# Side-chain preferences of a minibinder against a bacterial dehydrogenase

The starting design is a three-helix minibinder of 63 residues that sits against bacterial 2-deoxy-D-gluconate 3-dehydrogenase, chiefly through its second helix.

Target sequence: MSLFDLSGKVTIVTGAGRGIGKSIALGMAEAGSNIVLCSRTESELEQVAEEINGRGADVFAVPCDVTKREDIQRVVDLTVERFERIDTLINNAGMTIKMPAVDFTLEDWNKVLSINLTGAFLFAQAVGKQMIKQKQGKIINISSIAAETALTGSVAYCASKGGVDMVTKVLAVEWAKYGINVNGIAPAYIETPLVEAVKETRSGFEERVKERTPLGRLGSPEEIVGAAIYLASDCSSYVTGETIKVDGGWTALGL

Starting design: MTEDEKYLKQLRKVLKVLLEEGDAQTVDFLSDEMEELPDDDEDNEEINEVVREIKRIFRRFPF

This is the structural model for those sequences.
């Protein structure tokens, strides 16, 4: 039995219809976990669920707006009804609005924070109530190097990810007595389908990323998935309140 | 294929992938790069329209 075998576990993934969330869902299923897929777009979830079912993992999809407590509670209730437990929550749902700080509207600011920060907390709160009854659980918040490094035009996004990192720490401290670990993953540039498409039109972009990154390359989705599996496994039982940077050394480099 | 036709094909692929596979983290990281794309070529309004649509989505990515 692998130290990272998740057979019999139950994992909820938000923002699971595309991008890093989809990759994590597929990888957790490959490690043996049963999967609950959440996003606002039902058709995207059905596609991912089909990919997982073709691999023999138990999966179902629930449309969910992470800003709505009733949607979140429905996901928790359906998960417990089917599996009687929740072992892992992956908080990955997010959005971004890019605007110079001087022109950023309060409405757009609130929209970014409501999804990235408030939604992540509300989901962790609802799942945490179940995990407290179980006296065990793993919560993994997908952050970003933007929580620690500035990006022009991204004031709300950066603020939301900095806030997520502090939610991680507070919940880790408060819920440690219940055997719940709360951690984060902070990716840098990851080779997603969108990055691949952009590279064909913007060849200088890749060179700048490689020069700035000590490992000299972009990361792969599998390199994010590995961190998620580790943090979901019993191998990380003494790790809590930590956000793992999967960034090829980006944030470690000063000059 | 002309250089403009090749470029337009590449831009339409970016738009397709953005709509089908885009994620907020990647969009946020790429926004400055995509904002630098020219969108006012007097000789090719079709390229301009696709670039403007790409920029519009990058600026306000819905998921």
């Amino acid at each position: 039995m692998s130290l990272f075998d998740l057979s019999g576990k139950v994992t909820i993934v938000t923002g699971a219809g595309r991008g890093i969330g989809k990759s994590i869902a597929l990888g957790m299923a490959e490690a043996g976990s049963n999967i609950v897929l959440c996003s606002r777009t039902e058709s995207e979830l059905e596609q991912v669920a089909e990919e997982i079912n073709g691999r023999g993992a138990d999966v179902f999809a629930v449309p969910c707006d992470v800003t709505k407590r009733e949607d979140i509670q429905r996901v928790v209730d359906l998960t417990v009804e089917r599996f009687e437990r929740i072992d892992t929550l992956i908080n990955n749902a997010g959005m971004t609005i890019k605007m110079p700080a001087v022109d950023f509207t309060l409405e757009d600011w609130n929209k970014v924070l409501s999804i990235n920060l408030t939604g992540a907390f509300l989901f962790a709160q609802a799942v945490g109530k179940q995990m407290i009854k179980q006296k065990q659980g793993k919560i993994i918040n997908i952050s970003s190097i933007a929580a620690e490094t500035a990006l022009t035009g991204s004031v709300a996004y950066c603020a939301s990810k900095g806030g997520v990192d502090m939610v991680t720490k507070v919940l880790a401290v408060e819920w440690a007595k219940y055997g719940i670990n709360v951690n984060g993953i902070a990716p840098a540039y990851i080779e997603t389908p969108l990055v691949e498409a952009v590279k064909e039109t913007r060849s200088g972009f890749e060179e700048r990323v490689k020069e700035r990154t000590p490992l000299g390359r972009l990361g792969s989705p599998e390199e994010i998935v590995g961190a998620a599996i580790y943090l979901a496994s019993d191998c990380s039982s003494y790790v809590t309140g930590e956000t793992i940077k999967v960034d090829g050394g980006w944030t470690a480099l000063g000059l | 294929m002309t250089e403009d036709e090749k470029y337009l094909k590449q831009l339409r692929k970016v738009l397709k992938v953005l709509l089908e596979e885009g994620d907020a983290q990647t969009v946020d990281f790429l926004s400055d790069e995509m904002e630098e794309l020219p969108d006012d070529d007097e000789d090719n309004e079709e390229i301009n329209e696709v670039v403007r649509e790409i920029k519009r989505i990058f600026r306000r990515f819905p998921f």

The binder's first helix lays Val14, Val17 and Leu18 along the target helix containing Leu194. Its second helix runs between that surface and the target loop bearing Thr96 and Lys98, while its C-terminal end hydrogen-bonds to the backbone of that loop. All structures and effects here come from comparing computed models, not from measurement.

## The second helix and the surface around target Leu194

The first candidate combines D23L and E33P. Binder Asp23 rests on target Gly19, while Glu33 lies against target Phe205 and forms salt bridges with Arg202 and Arg208. Predicted binding is sharply reduced, and no reliable pose emerges. Proline may disrupt the second helix, although the two edits cannot be separated.

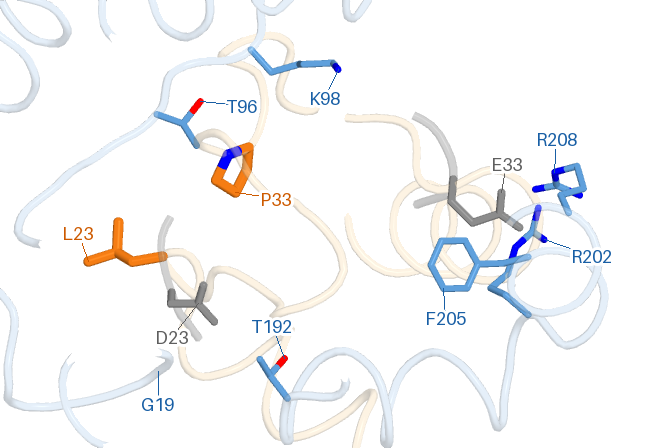
E33P and D23L overlaid on the earlier pose, with old side chains gray, new ones orange and target residues, including Gly19, Arg202 and Arg208, blue. Dashes in these pictures mark polar contacts in a single prediction; only those that persist from model to model count as bonds in the text.

Q10H and L30F alter a glutamine that grazes target Glu200 and Thr201 and a leucine nestled among target Leu194, Val195, Val198 and Phe205. The predicted effect is negative. The binder's placement becomes uncertain, possibly because the ring crowds a site that fits leucine.

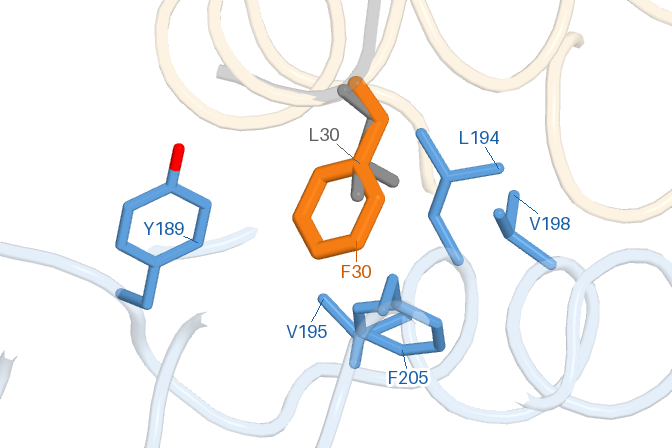
L30F among target Leu194, Val195, Val198 and Phe205.

L18D replaces a leucine that leans on target Leu194. This candidate is expected to be a much weaker binder. It has no dependable pose, and a charge is probably costly on this nonpolar surface.

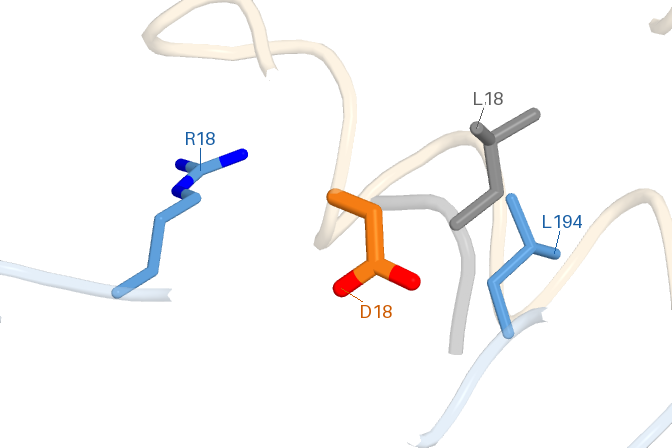
L18D beside target Arg18 and Leu194.

## The rim near target Arg202 and the first helix

E33Y, made alone, removes the glutamate paired with target Arg202 and Arg208. Predicted binding is improved, and the candidate becomes the running best. Tyr33 lies against target Tyr189, Phe205 and Arg208, suggesting that covering this aromatic patch is worth more than the original salt bridges. Elsewhere, binder Tyr7 meets target Arg202, binder Gln10 bonds to the backbone of target Glu200, and binder Glu36 pairs with target Arg208.

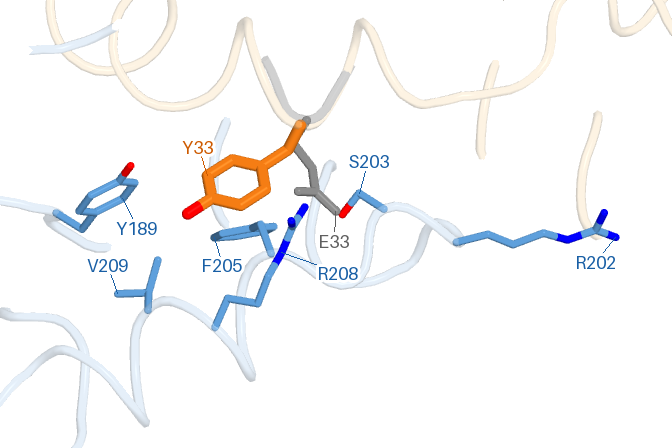
E33Y with target Tyr189, Phe205 and Arg208.

Y7D puts aspartate in place of the tyrosine now resting on target Arg202. The edit is predicted to diminish binding greatly, leaving the pose unresolved. Despite its complementary charge, aspartate may be too short to reach the arginine, and it is a poor helix former.

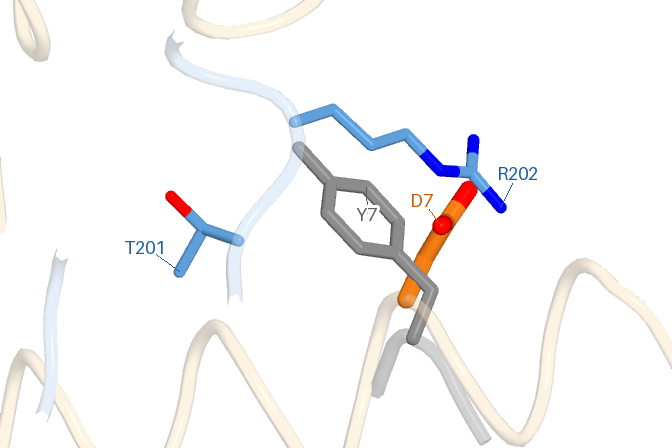
Y7D overlaid on the earlier pose, near target Thr201 and Arg202.

E21Y and E36Y exchange two glutamates, the first touching target Pro193 and the second paired with target Arg208. The result is far inferior by the score and cannot be placed with confidence. Loss of the salt bridge is one plausible cause.

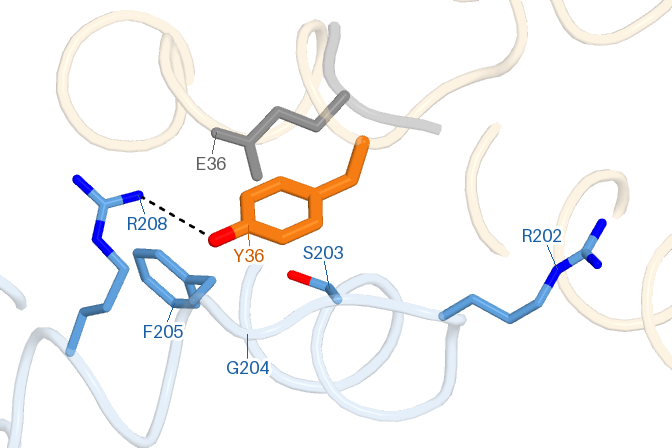
E36Y near target Ser203, Phe205 and Arg208.

L11M changes a residue that only brushes target Thr201. Predicted binding is essentially unchanged, so Leu11 stays. Methionine makes fuller contact with the threonine, but this peripheral packing seems to add little.

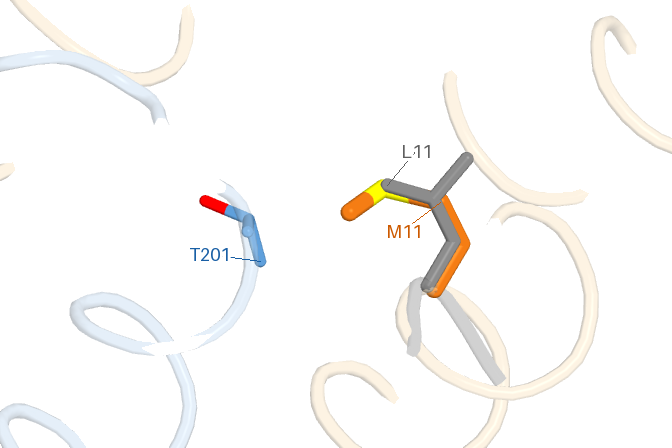
L11M beside target Thr201.

L11P alters the same leucine, together with E20R at a glutamate that skims target Arg18. The predicted effect is strongly negative, with no trustworthy pose. Proline could break the first helix, and the new arginine could repel the target's.

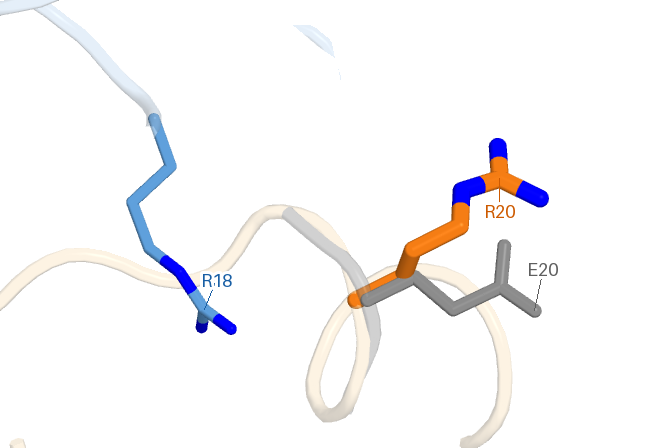
E20R beside target Arg18.

## The pocket at target Pro187 and the binder's tail

Q25R and Y33R introduce two arginines. Binder Gln25 touches target Pro187 and bonds to the backbone of Ala188, while Tyr33 covers the target's aromatic patch. Predicted binding is greatly reduced. Arg25 finds hydrogen bonds to target Asn92 and Ser143 but approaches the like charge of Lys161, and Arg33 keeps target Phe205 while losing Tyr189 and Arg208. Repulsion and lost packing probably outweigh the new bonds.

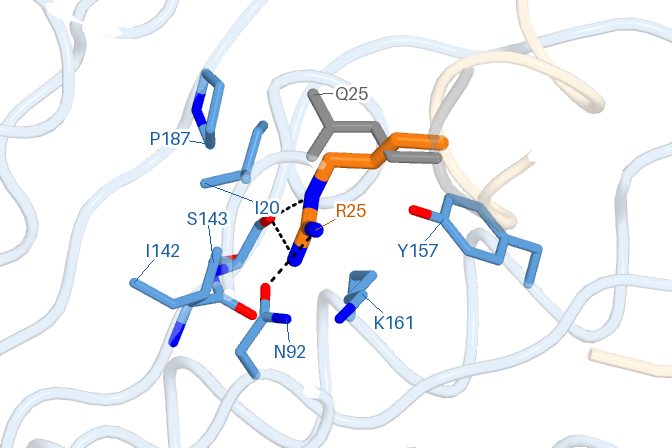
Q25R among target Asn92, Ser143, Lys161 and Pro187.

F61I edits a tail residue whose backbone bonds to that of target Thr96. A much weaker binder is expected. Isoleucine only grazes target Met95 and Thr96, binder Phe63 loses its bond to target Arg40, and binder Gln25 loses its pocket contacts. The phenylalanine may therefore hold the tail in a shape that helps seat the whole binder.

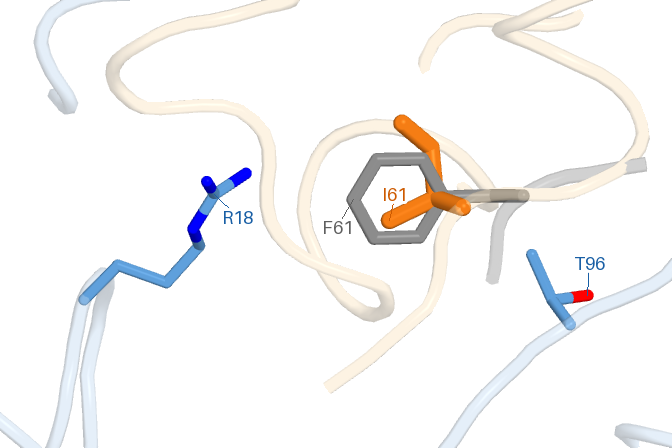
F61I with target Arg18 and Thr96.

Q25H changes the pocket glutamine, and F29M a ring that contacts target Ile145, Leu151, Ala188 and Tyr189. The pair is predicted to boost binding, and both edits are carried forward. His25 retains the glutamine's contacts and adds target Ile20 and Ser144, while Met29 keeps the phenylalanine's partners. Histidine may fill the pocket better, though neither edit can be credited alone.

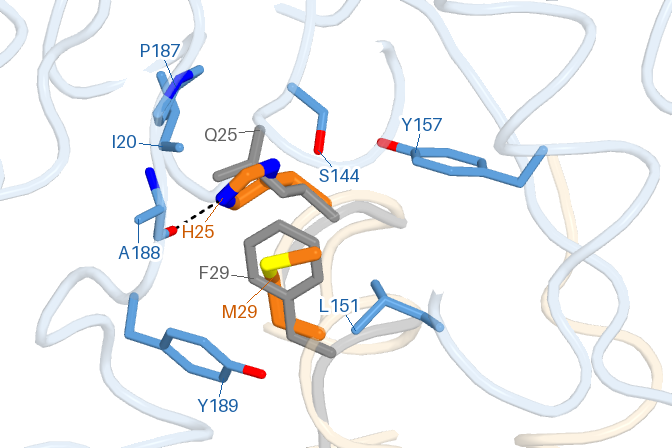
F29M and Q25H with target Ile20, Ser144, Leu151, Pro187 and Tyr189.

Y7E and M29W replace the tyrosine on target Arg202 and the new methionine beside target Ile145 and Leu151. The predicted effect is about neutral, and neither is kept. Glu7 forms a salt bridge with the arginine, while Trp29 stays on target Tyr189 but trades its other partners for Val195, Phe205 and Leu218. Gains and losses may cancel.

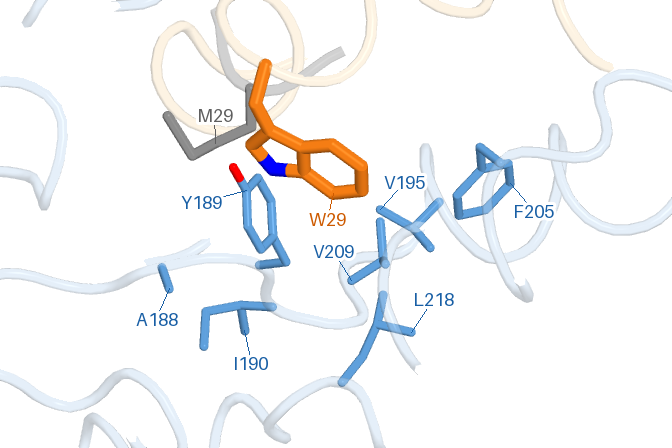
M29W among target Tyr189, Val195, Phe205 and Leu218.

H25Y enlarges the ring lying against target Ile20, Ser144 and Pro187. This candidate is inferior by the score. Tyrosine preserves those contacts and adds a hydrogen bond to the backbone of target Pro187, so the contacts do not explain the decline.

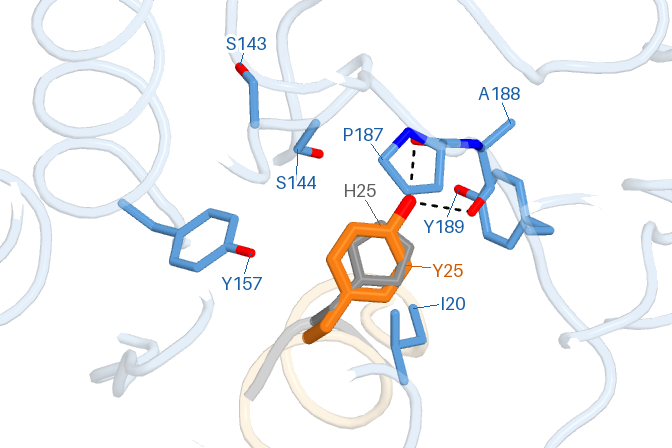
H25Y with target Ile20, Ser144, Pro187 and Ala188.

## The cleft between target Leu194 and Tyr157

L18A shortens the leucine on target Leu194. Predicted binding is much reduced, and the pose is uncertain. Since alanine and aspartate both fare badly, leucine's nonpolar bulk appears to matter, whether for the interface or for the binder's own fold.

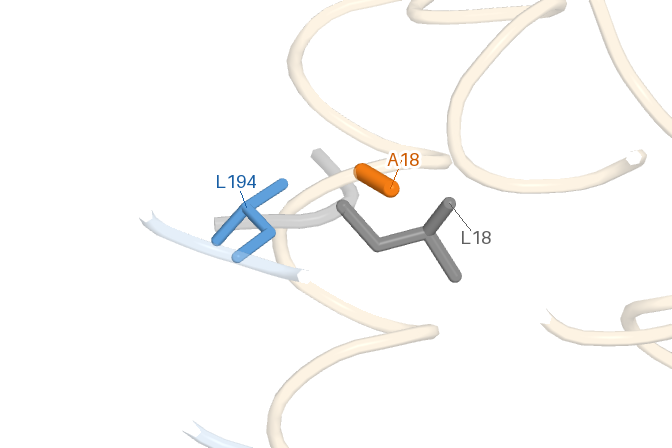
L18A beside target Leu194.

H25W and M34E change the histidine next to target Pro187 and a methionine with no consistent target contact in the running best. The predicted effect is heavily negative, and no convincing complex forms. Tryptophan may overfill the pocket, or glutamate may disturb the binder's internal packing.

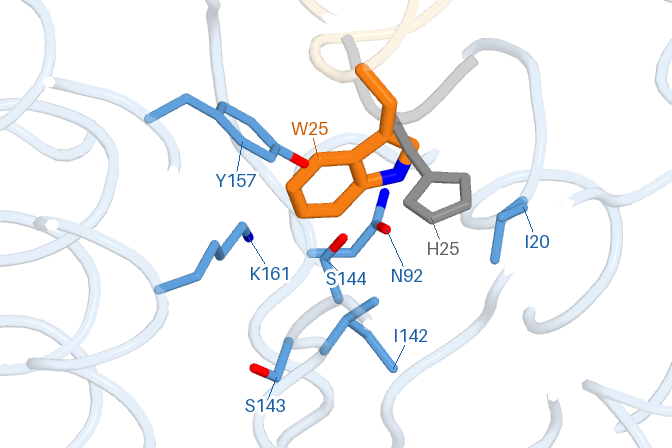
H25W overlaid on the earlier pose, among target Ile20, Ser144, Tyr157 and Lys161.

T26Y and E36R replace two hydrogen-bonding residues. Binder Thr26 bonds to target Thr192 and touches Leu194, while binder Glu36 bonds to target Ser203 and Gly204 and pairs with Arg208. Together the edits are predicted to diminish binding severely. With no reliable pose to inspect, crowding by tyrosine and repulsion between arginines are only possible explanations.

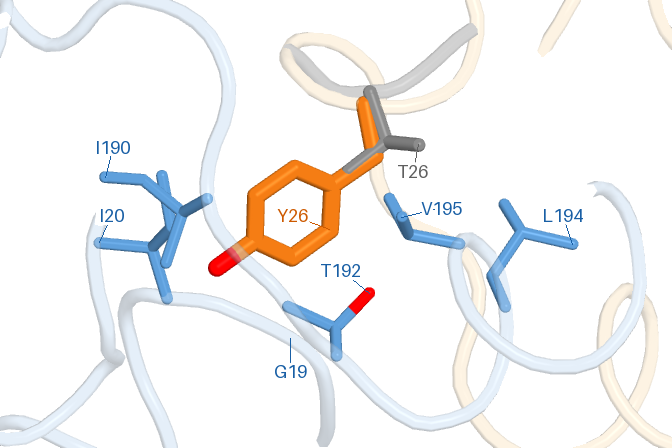
T26Y near target Thr192, Leu194 and Val195.

Y7E, at the tyrosine on target Arg202, is now combined with D28F. Binder Asp28 hydrogen-bonds to target Thr96 and Ser154, touches Tyr157 and forms a salt bridge with Lys98. The candidate is expected to be a stronger binder and becomes the running best. Glu7 again pairs with the arginine, and Phe28 settles among target Thr96, Ala146, Leu151, Ser154 and Tyr157. Burying a ring in this partly nonpolar hollow plausibly repays the lost polar bonds, although neither edit is tested alone.

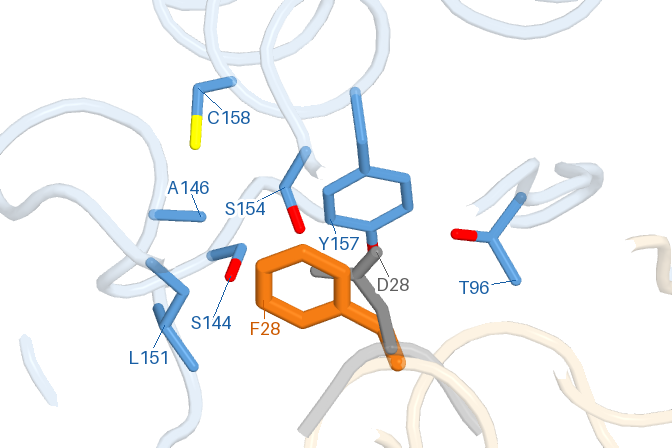
D28F among target Thr96, Ala146, Leu151, Ser154 and Tyr157.

## The interface as a whole

The best design overall carries Y7E, Q25H, D28F, F29M and E33Y. Its interface is confidently modelled, and its predicted binding is greatly improved over the start.

Final design: MTEDEKELKQLRKVLKVLLEEGDAHTVFMLSDYMEELPDDDEDNEEINEVVREIKRIFRRFPF

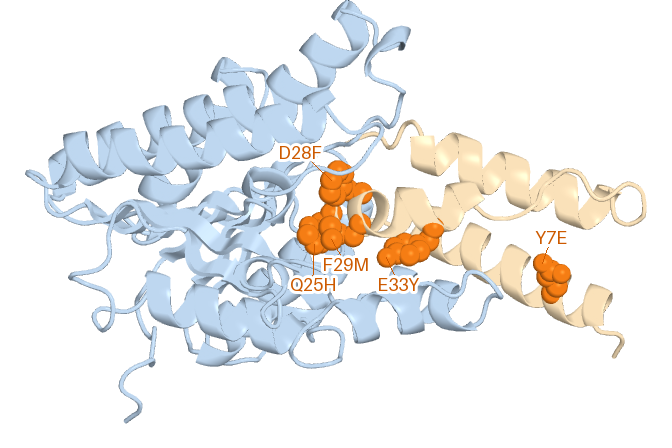
The final complex, with the target pale blue, the binder pale orange and side chains that differ from the start as orange spheres.

The predictions favor a second helix that carries the interface through close packing. The clearest preference is for tyrosine at binder position 33, against target Tyr189 and Phe205. Paired edits also support histidine at 25, phenylalanine at 28 and methionine at 29, and suggest keeping Thr26 and Leu30 beside target Leu194. Outside that helix, the models favor retaining the nonpolar bulk of binder Leu18 and the ring of Phe61. At the rim, glutamates at binder positions 7 and 36 complement target Arg202 and Arg208.

The same predictions disfavor aspartate at 7, small or acidic residues at 18, and rings larger than histidine at 25. Less directly, they argue against prolines within the helices and against arginines placed near the target's own positive charges.